# Side-chain changes in a minibinder against a cupin domain

The target is a cupin type-2 domain-containing protein from Actinomycetes: MSKHTVQESVVSLGLNEELPIVEGSTTSRTLLDNPLLRVVMFTFDTGQLLTTHSSPRAVVVTILEGQMEFVLDGEPHLMDAGDVLYMAPDAPHALTAKSPCRMQLVMVDPQQ

The starting design is a 65-residue minibinder: VEEEEEVVEEIFGKPYKLIFAVEEDDDSSYLFVKEDEDGNPTYVIKNEDNNPEAQALLIYLVFIR

Backbone model:
């Protein structure tokens, strides 16, 4: 099976059921990965975290469920469902789930 | 070189392949993957405490690569 091209539309349904928040677990599902952008859905149980890192991609983060502490460029932000954050390429960030969380990322390669 | 036996676990009703494990009495962490027909992965970390190596691998696979 080939990966999708930029010209192929993708629909992902039923993610709340197919990708539940699981005790003691962090889950990541790539929903779309084409030459233009990558879309990823994360779930976190309370207390799950990702340590400080960066990405060469520009990233839009949307919190869909729960409360996430997002440290961006060394500044903490307490994000609730409906909140949106943009990470510039190479911006250092870290995150810790303060409750069970669901989070979507849209990641764009700036050199496209 | 002896071929490594694949470890598979059912997660969300589907077979997932184990790709990283740390096993200690009170700090076990596992990273599993399943790829769909398009090659798009679902990664699952199962841990009792946050294990930095499993997180670092997930970070690399999703954010860096």
């Amino acid at each position: 099976m080939s990966k999708h091209t930029v010209q192929e539309s993708v629909v992902s349904l039923g993610l709340n059921e197919e990708l539940p928040i699981v005790e003691g677990s962090t889950t990541s599902r790539t929903l779309l990965d084409n030459p233009l952008l990558r879309v990823v859905m994360f779930t976190f149980d309370t207390g799950q975290l990702l340590t400080t890192h960066s990405s060469p991609r520009a990233v839009v983060v949307t919190i869909l469920e729960g409360q996430m502490e997002f440290v961006l460029d060394g500044e903490p932000h307490l994000m609730d469902a409906g909140d949106v954050l943009y990470m510039a390429p190479d911006a250092p960030h870290a995150l810790t789930a303060k409750s069970p969380c669901r989070m979507q990322l849209v990641m764009v390669d700036p050199q496209q | 070189v002896e071929e490594e036996e694949e470890v598979v676990e059912e997660i969300f009703g589907k077979p997932y392949k184990l790709i990283f494990a740390v096993e200690e009495d009170d700090d076990s962490s596992y990273l599993f993957v399943k790829e769909d027909e398009d090659g798009n992965p679902t990664y699952v970390i199962k841990n009792e405490d946050n294990n930095p190596e499993a997180q670092a691998l997930l970070i690399y696979l999703v954010f860096i690569r």

The binder's fourth strand pairs, backbone to backbone, with the target strand around Thr26, Ser28 and Thr30. The loop that follows meets target Gly24 and Gly47 to Leu49, and the binder's helix lies across a largely nonpolar surface that includes target Val40, Phe42, Leu50, His53, Leu105 and Met107.

All structures and binding outcomes here are computed, and none comes from an assay. Each variant is compared with its parent, the best design up to that point.

## Ile45 to Leu

Binder Ile45, on the pairing strand, hydrogen-bonds through its backbone to target Ser25 and Thr26. If leucine is introduced, the predicted verdict for binding is improvement, and this variant becomes the parent.

Leu45 loses the Ser25 bond but keeps the pairing with Thr26 and now packs against it, while binder Glu48 gains a backbone bond and packing with target Gly24. Moving the side chain's branch point outward may let this end of the strand settle more closely.

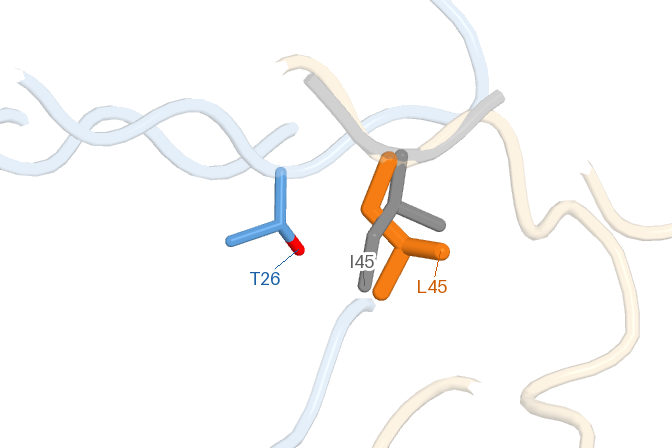
Binder Ile45 to Leu beside target Thr26, with the old side chain in gray, the new one in orange and the target in blue. The close-ups each come from a single predicted structure, whose polar contacts are dashed; the discussion ignores those that don't recur across predictions.

## Ile64 to Lys

Binder Ile64, at the end of the helix, only grazes target Ser54, Pro56 and Arg57. The predicted call for lysine is essentially unchanged binding, so the parent stays. Lys64 hydrogen-bonds to the backbone and side chain of Ser54, but such peripheral bonds may do little more than replace bonds to water.

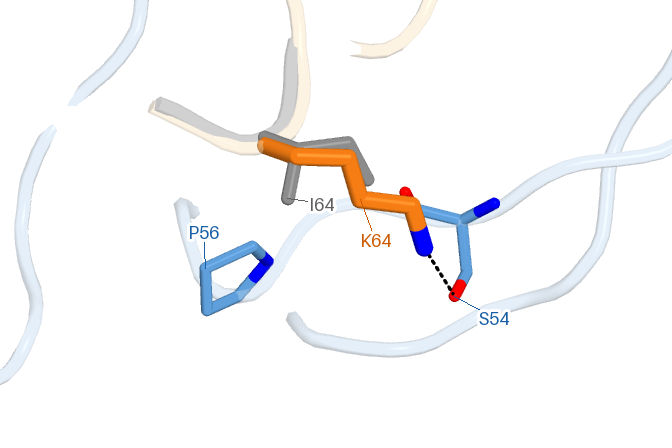
Binder Ile64 to Lys, with target Ser54 and Pro56.

## Pro41 to Ile

Binder Pro41, early in the pairing strand, shares a backbone bond with target Thr30 and rests against it. In short, isoleucine is expected to bind worse. The backbone bond survives, but the packing goes, as do binder Asp38's contact with target His4 and binder Thr42's bond to target Arg29. Proline's ring probably holds this stretch in a shape that serves its neighbours.

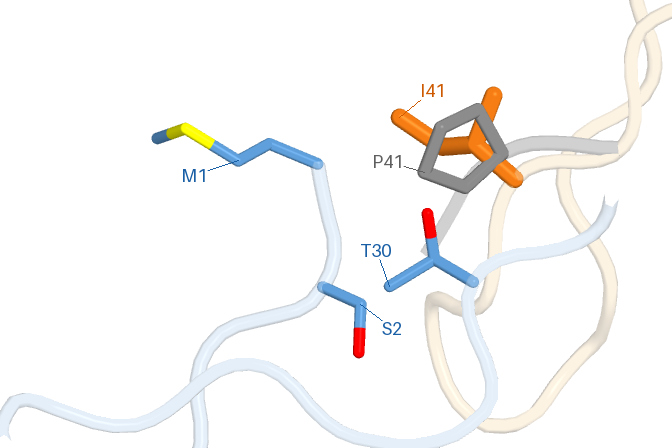
Binder Pro41 to Ile, with target Met1, Ser2 and Thr30.

## Ile64 to Val

This change shortens binder Ile64, which lies loosely beside target Ser54, Pro56 and Arg57. With valine in place, the computed verdict is no appreciable change, and the parent is kept. Val64 still brushes Ser54 and Pro56. Taken with the lysine variant, this suggests that the side chain contributes little here.

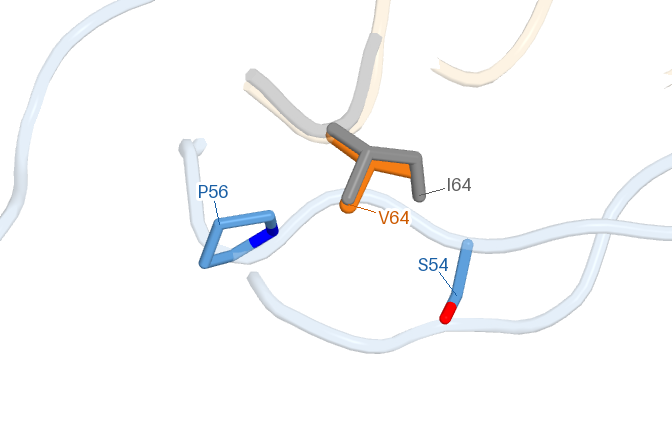
Binder Ile64 to Val, with target Ser54 and Pro56.

## Asn47 to Tyr, Gln55 to Met and Phe63 to Ser

Binder Asn47, in the loop, bonds to target Gly24 and Gln48. On the helix, Gln55 bonds to target Leu49, and Phe63 sits against target Phe42, Leu50, His53 and Leu105. The predicted call is greatly reduced binding.

Tyr47 loses the Gly24 bond, although it gains one to Leu49, and Met55 packs along target Leu49 to Thr51. Ser63 makes only backbone bonds. Stripping a large side chain from the nonpolar surface is a plausible cost, but it cannot be separated from the loop's disturbance.

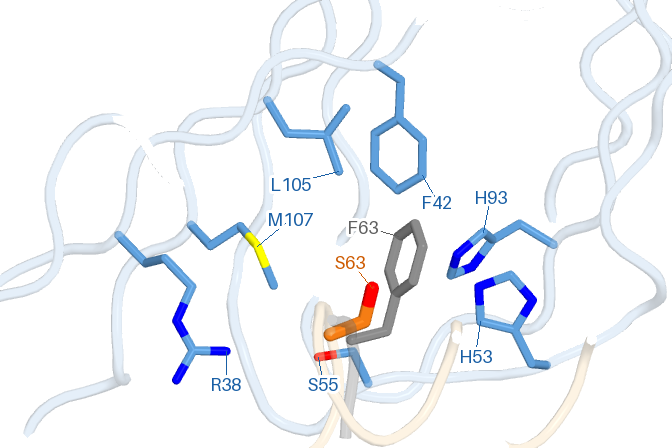
Binder Phe63 to Ser, with target residues including Phe42, His53, Leu105 and Met107.

## Asn50 to Glu

The side chain of binder Asn50, in the loop, hydrogen-bonds to the backbone of target Gly47 and Leu49. In brief, glutamate is predicted to weaken binding. Glu50 still touches Leu49 but makes neither bond. An amide can donate hydrogen bonds whereas a carboxylate cannot, and this, with the extra length, may explain the loss.

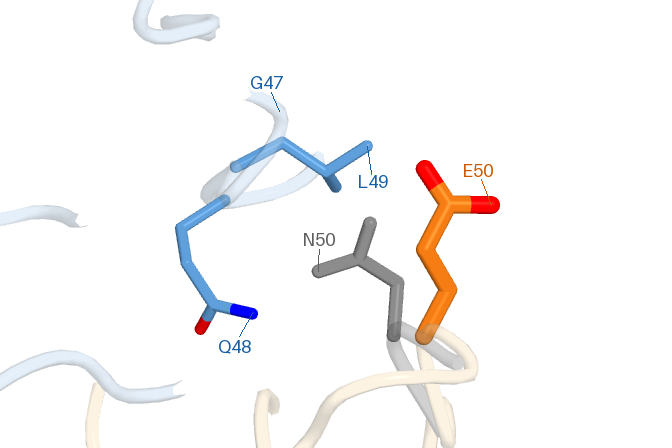
Binder Asn50 to Glu, with target Gly47, Gln48 and Leu49.

## Leu58 to Ala

Binder Leu58 reaches from the helix to target Thr26. If it is cut back to alanine, the expected result is impaired binding. Ala58 has no lasting contact with the target, and new hydrogen bonds elsewhere on the helix do not compensate. Nonpolar bulk seems necessary to fill the space between the helix and the target strand.

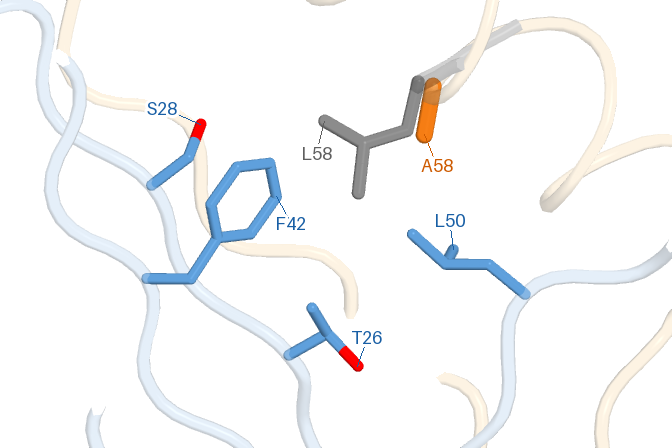
Binder Leu58 to Ala, with target Thr26, Ser28, Phe42 and Leu50.

## Asn47 to Met

Binder Asn47 uses its backbone to bond with target Gly24 and Gln48. For methionine, the prediction is reduced binding. Met47 keeps only the Gly24 bond, while binder Glu48 releases Gly24 and binder Asn50 loses its bond to target Gly47. The asparagine side chain may therefore matter by shaping the whole loop.

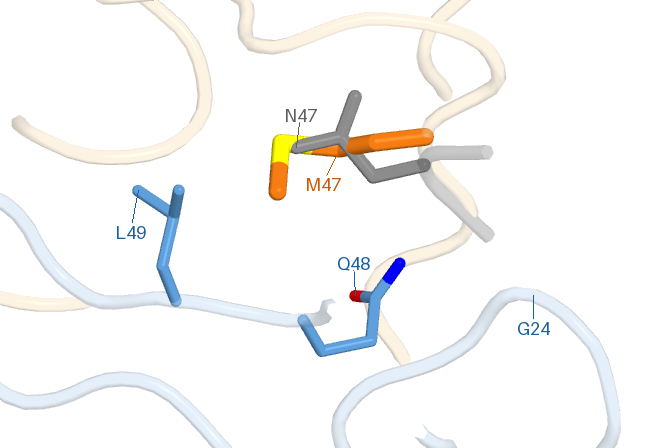
Binder Asn47 to Met, with target Gly24, Gln48 and Leu49.

## Pro41 to Leu

Leucine replaces binder Pro41, which pairs with and leans on target Thr30. Put briefly, modelled binding is worse. Like isoleucine, Leu41 retains the backbone bond but loses the packing, and binder Thr42 again loses its bond to target Arg29. The shared pattern points to the missing ring as the likely cause.

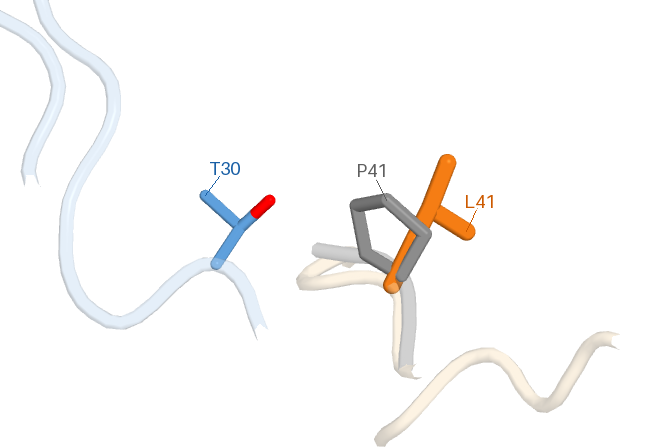
Binder Pro41 to Leu, with target Thr30.

## Phe12 to Asn, Glu48 to Thr and Val62 to Trp

In the binder's loops, Phe12 covers target Pro20 and Val22, and Glu48 holds target Gly24. Val62, on the helix, meets target Val40 and Phe42. If all three change, the predicted verdict is severe impairment.

Asn12 gives up Val22 and bonds to target Glu17, and Thr48 scarcely reaches Gly24. Trp62 extends to target Leu105 and Met107, while binder Phe63 loses target Phe42 and Leu50. The large indole may crowd its neighbour, though any of the changes could contribute.

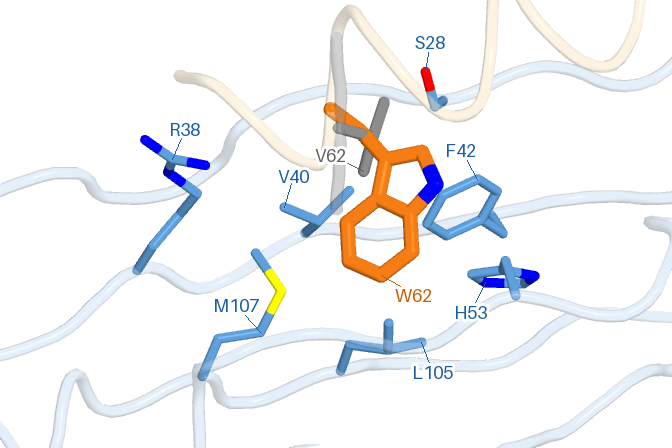
Binder Val62 to Trp, with target residues including Val40, Phe42, Leu105 and Met107.

## Gly39 to Asp, Asn47 to Ser and Asn50 to Tyr

Binder Gly39, at the start of the pairing strand, skims target Lys3, while Asn47 and Asn50 tie the loop to target Gly24 and Gly47 to Leu49. The computed call is weaker binding.

Asp39 packs against Lys3, Ser47 drops the bond to target Gln48, and Tyr50 lies on target Leu49 and Thr51 without asparagine's hydrogen bonds. The added packing apparently fails to repay the loop's lost bonds.

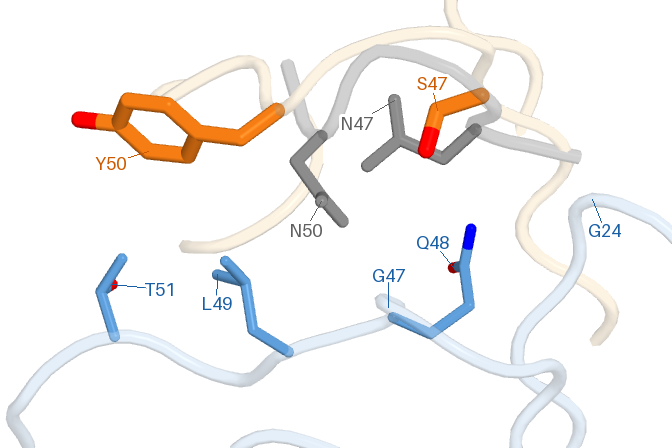
Binder Asn50 to Tyr and Asn47 to Ser, with target Gly24, Gly47, Gln48, Leu49 and Thr51.

## Asn47 to Leu, Gln55 to Thr and Arg65 to Trp

Binder Asn47 bonds to target Gly24 and Gln48, Gln55 to target Leu49, and the terminal Arg65 to target Arg38 and Arg57. In short, this combination is expected to bind far worse.

Trp65 preserves the terminal bonds, and Thr55 exchanges Leu49 for contact with target Leu50. The loop around Leu47 loses the same contacts as it does with methionine, which probably accounts for part of the decline.

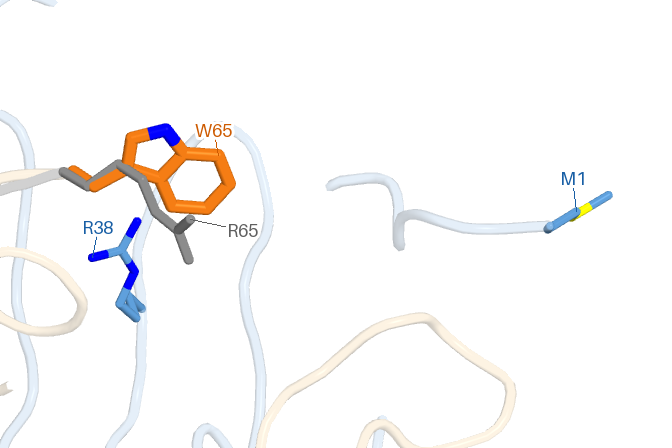
Binder Arg65 to Trp, with target Met1 and Arg38.

## Arg65 to Gln

Binder Arg65 engages target Arg38 and Arg57 through its backbone. If glutamine is substituted, predicted binding stays about the same, and the parent is retained. Gln65 makes the same bonds, consistent with a position where the main chain does the work.

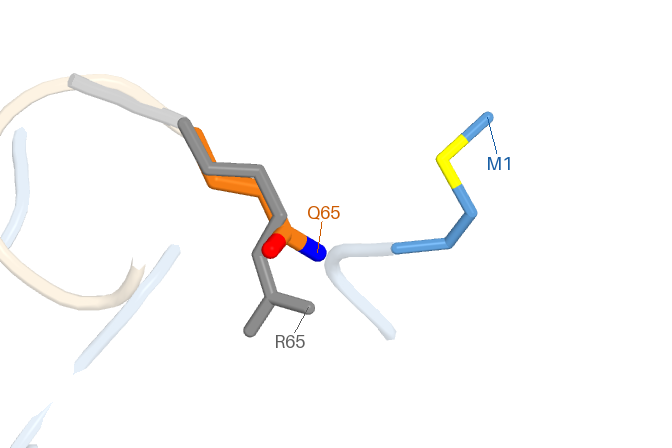
Binder Arg65 to Gln, with target Met1.

## Asn50 to Val, Leu58 to Asn and Ile59 to Leu

Binder Asn50 bonds to target Gly47 and Leu49, Leu58 touches target Thr26, and its helix neighbour Ile59 rests on target Leu50 and His53. The predicted call is a large loss of binding.

Leu59 keeps the same partners, but Val50 cannot form the side-chain bonds and Asn58 has no stable target contact. Single changes at positions 50 and 58 are each unfavorable, so similar penalties may be accumulating here.

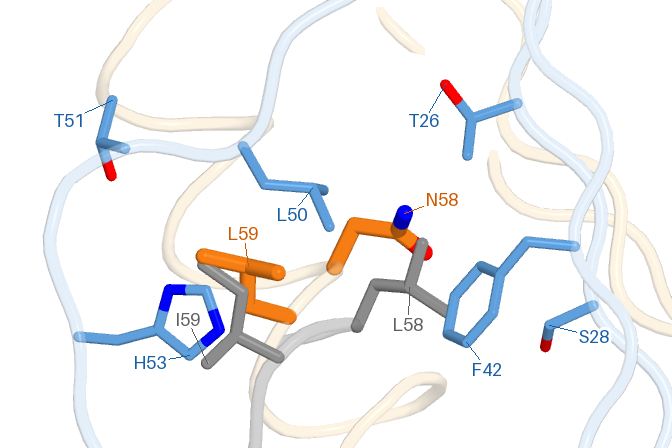
Binder Ile59 to Leu and Leu58 to Asn, with target residues including Thr26, Leu50 and His53.

## Tyr43 to Phe, Leu58 to Phe and Phe63 to Leu

Binder Tyr43 pairs with target Ser28, Leu58 touches target Thr26, and Phe63 covers target Phe42, Leu50, His53 and Leu105. In sum, little change in binding is predicted, and the parent stands.

Phe43 keeps the pairing, and Phe58 adds Ser28, Phe42 and Leu50 to its contacts. Leu63 retains Phe42 and His53 and reaches target Met107, but leaves Leu50 and Leu105. Exchanging the aromatic and aliphatic side chains may simply redistribute the packing.

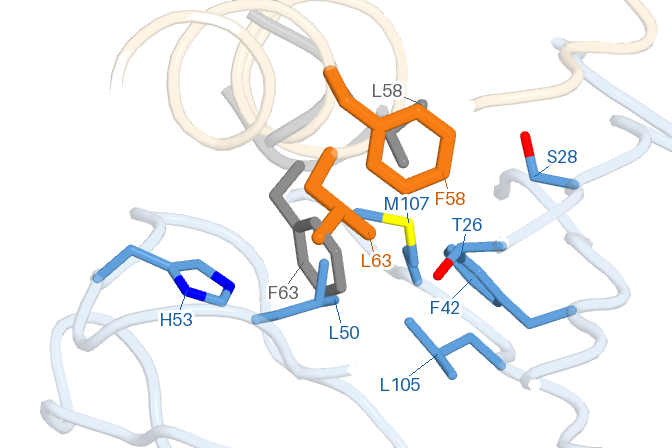
Binder Phe63 to Leu and Leu58 to Phe, with target residues including Thr26, Phe42, Leu50, His53 and Met107.

## Tyr43 to Leu

Binder Tyr43, midway along the strand, shares a backbone bond with target Ser28. If leucine takes its place, the modelled verdict is no real change, and the variant is set aside. Leu43 maintains the bond, so the aromatic ring appears dispensable.

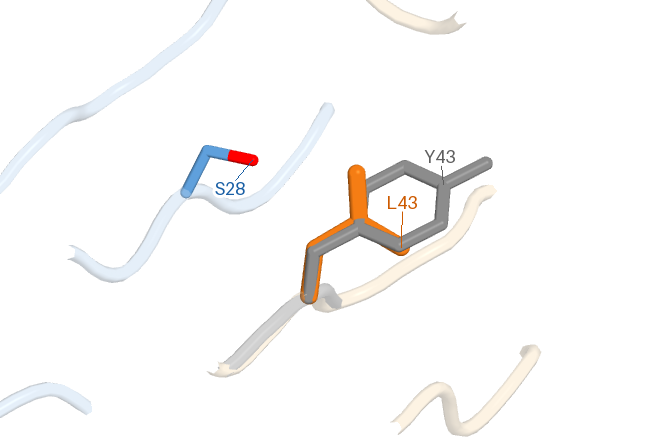
Binder Tyr43 to Leu, with target Ser28.

## Lys46 to Thr, Asn47 to Tyr and Asn50 to His

Binder Lys46, at the strand's end, lightly contacts target Gly24 and Ser25. Asn47 and Asn50 bond to target Gly24 and Gly47 to Leu49. The computed call is much weaker binding.

Thr46 gains a bond to Ser25, but Tyr47 and His50 merely lie against target Gln48 and Thr51, respectively, and binder Glu48 detaches from Gly24. Loss of the loop's hydrogen bonds is the likeliest explanation.

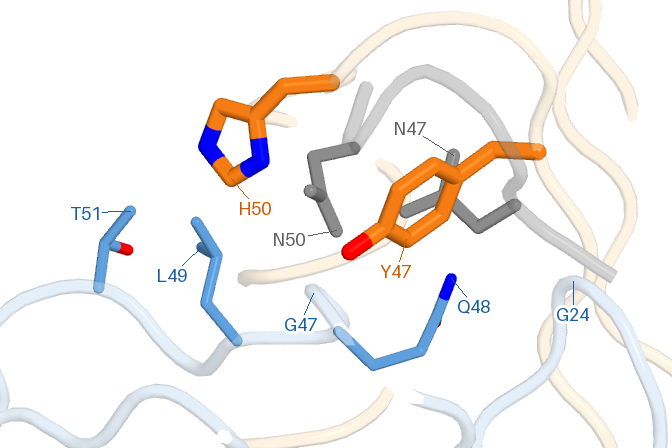
Binder Asn47 to Tyr and Asn50 to His, with target Gly24, Gly47, Gln48, Leu49 and Thr51.

## Asp38 to Lys, Gln55 to Ile and Phe63 to Leu

Binder Asp38, in the loop before the pairing strand, touches target His4. Gln55 bonds to and rests on target Leu49, and Phe63 covers the surface around target Phe42. In brief, better binding is predicted, and all three changes pass into the new parent.

Lys38 keeps His4 and adds a salt bridge to target Glu8. Ile55 trades the hydrogen bond for packing across target Leu49, Leu50 and Thr51, while Leu63 contacts target Phe42, His53 and Met107. Charge pairing and broader nonpolar contact may both help, but no variant isolates these changes.

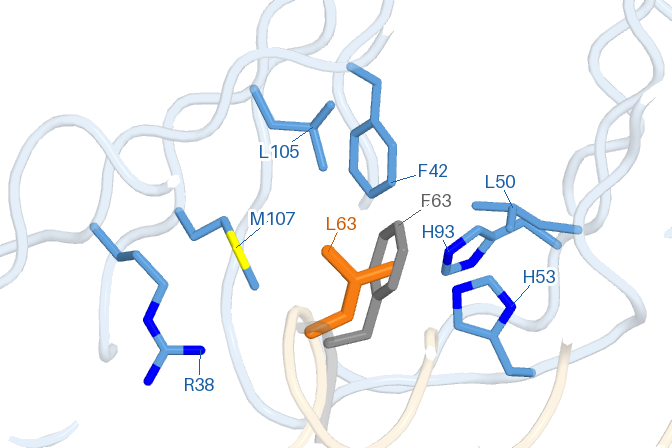
Binder Phe63 to Leu, with target residues including Phe42, Leu50, His53, Leu105 and Met107.

## Gly39 to Asp, Asn47 to Ser and Ile64 to Val

In the new parent, binder Gly39 grazes target Lys3, Asn47 bonds to target Gly24 and Gln48, and Ile64 rests on target Ser55. If these changes are made, the predicted verdict is impairment, so the parent is kept.

Asp39 bonds to Lys3, Ser47 retains the backbone bonds, and Val64 withdraws from Ser55. Binder Lys38 loses its salt bridge to target Glu8, perhaps because the adjacent aspartate diverts it or reshapes the turn, although the cost cannot be assigned to one change.

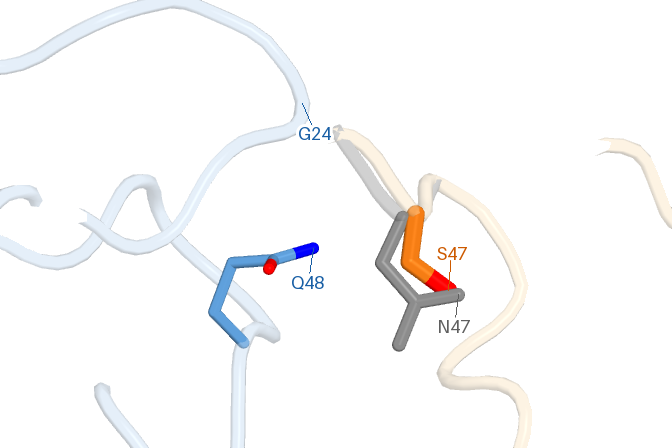
Binder Asn47 to Ser, with target Gly24 and Gln48.

## The resulting design

The best design overall is: VEEEEEVVEEIFGKPYKLIFAVEEDDDSSYLFVKEDEKGNPTYVLKNEDNNPEAIALLIYLVLIR

It carries Ile45 to Leu, Asp38 to Lys, Gln55 to Ile and Phe63 to Leu. Its predicted binding is far better than that of the starting design, and its interface is modelled with confidence.

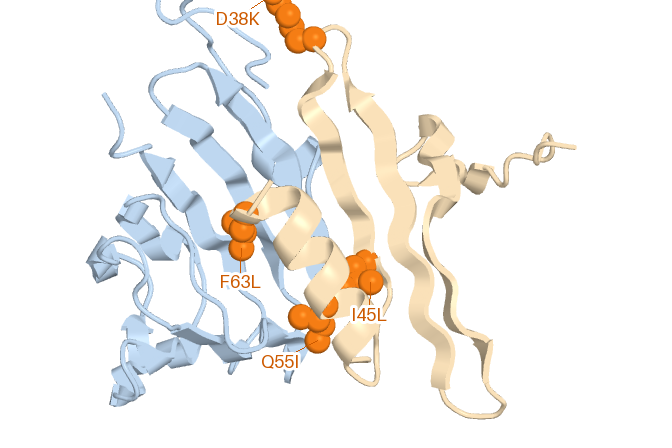
The final complex, with the target in pale blue, the binder in pale orange and the side chains that differ from the start as orange spheres.

## What the target wants from a binder

The predictions favor a binder strand paired with target Thr26 to Thr30, with proline at position 41 and leucine at 45. In the following loop they favor asparagine at 47 and 50, where short amides appear to sustain the bonds to target Gly24 and the stretch around Gly47. Every variant that replaces either has weaker predicted binding.

On the helix, they favor nonpolar side chains at 55, 58, 59, 62 and 63, facing target Thr26, Phe42, Leu50, His53 and their neighbours. Isoleucine at 55, leucine at 63 and a lysine at 38 within reach of target Glu8 are supported as a set. Binder positions 43, 64 and 65 tolerate the single changes tried, without predicted gain.

The predictions argue against removing Pro41, disturbing the loop asparagines or shrinking Leu58. Less certainly, because they appear only in combinations, they also disfavor aspartate at 39, tryptophan at 62 and serine at 63.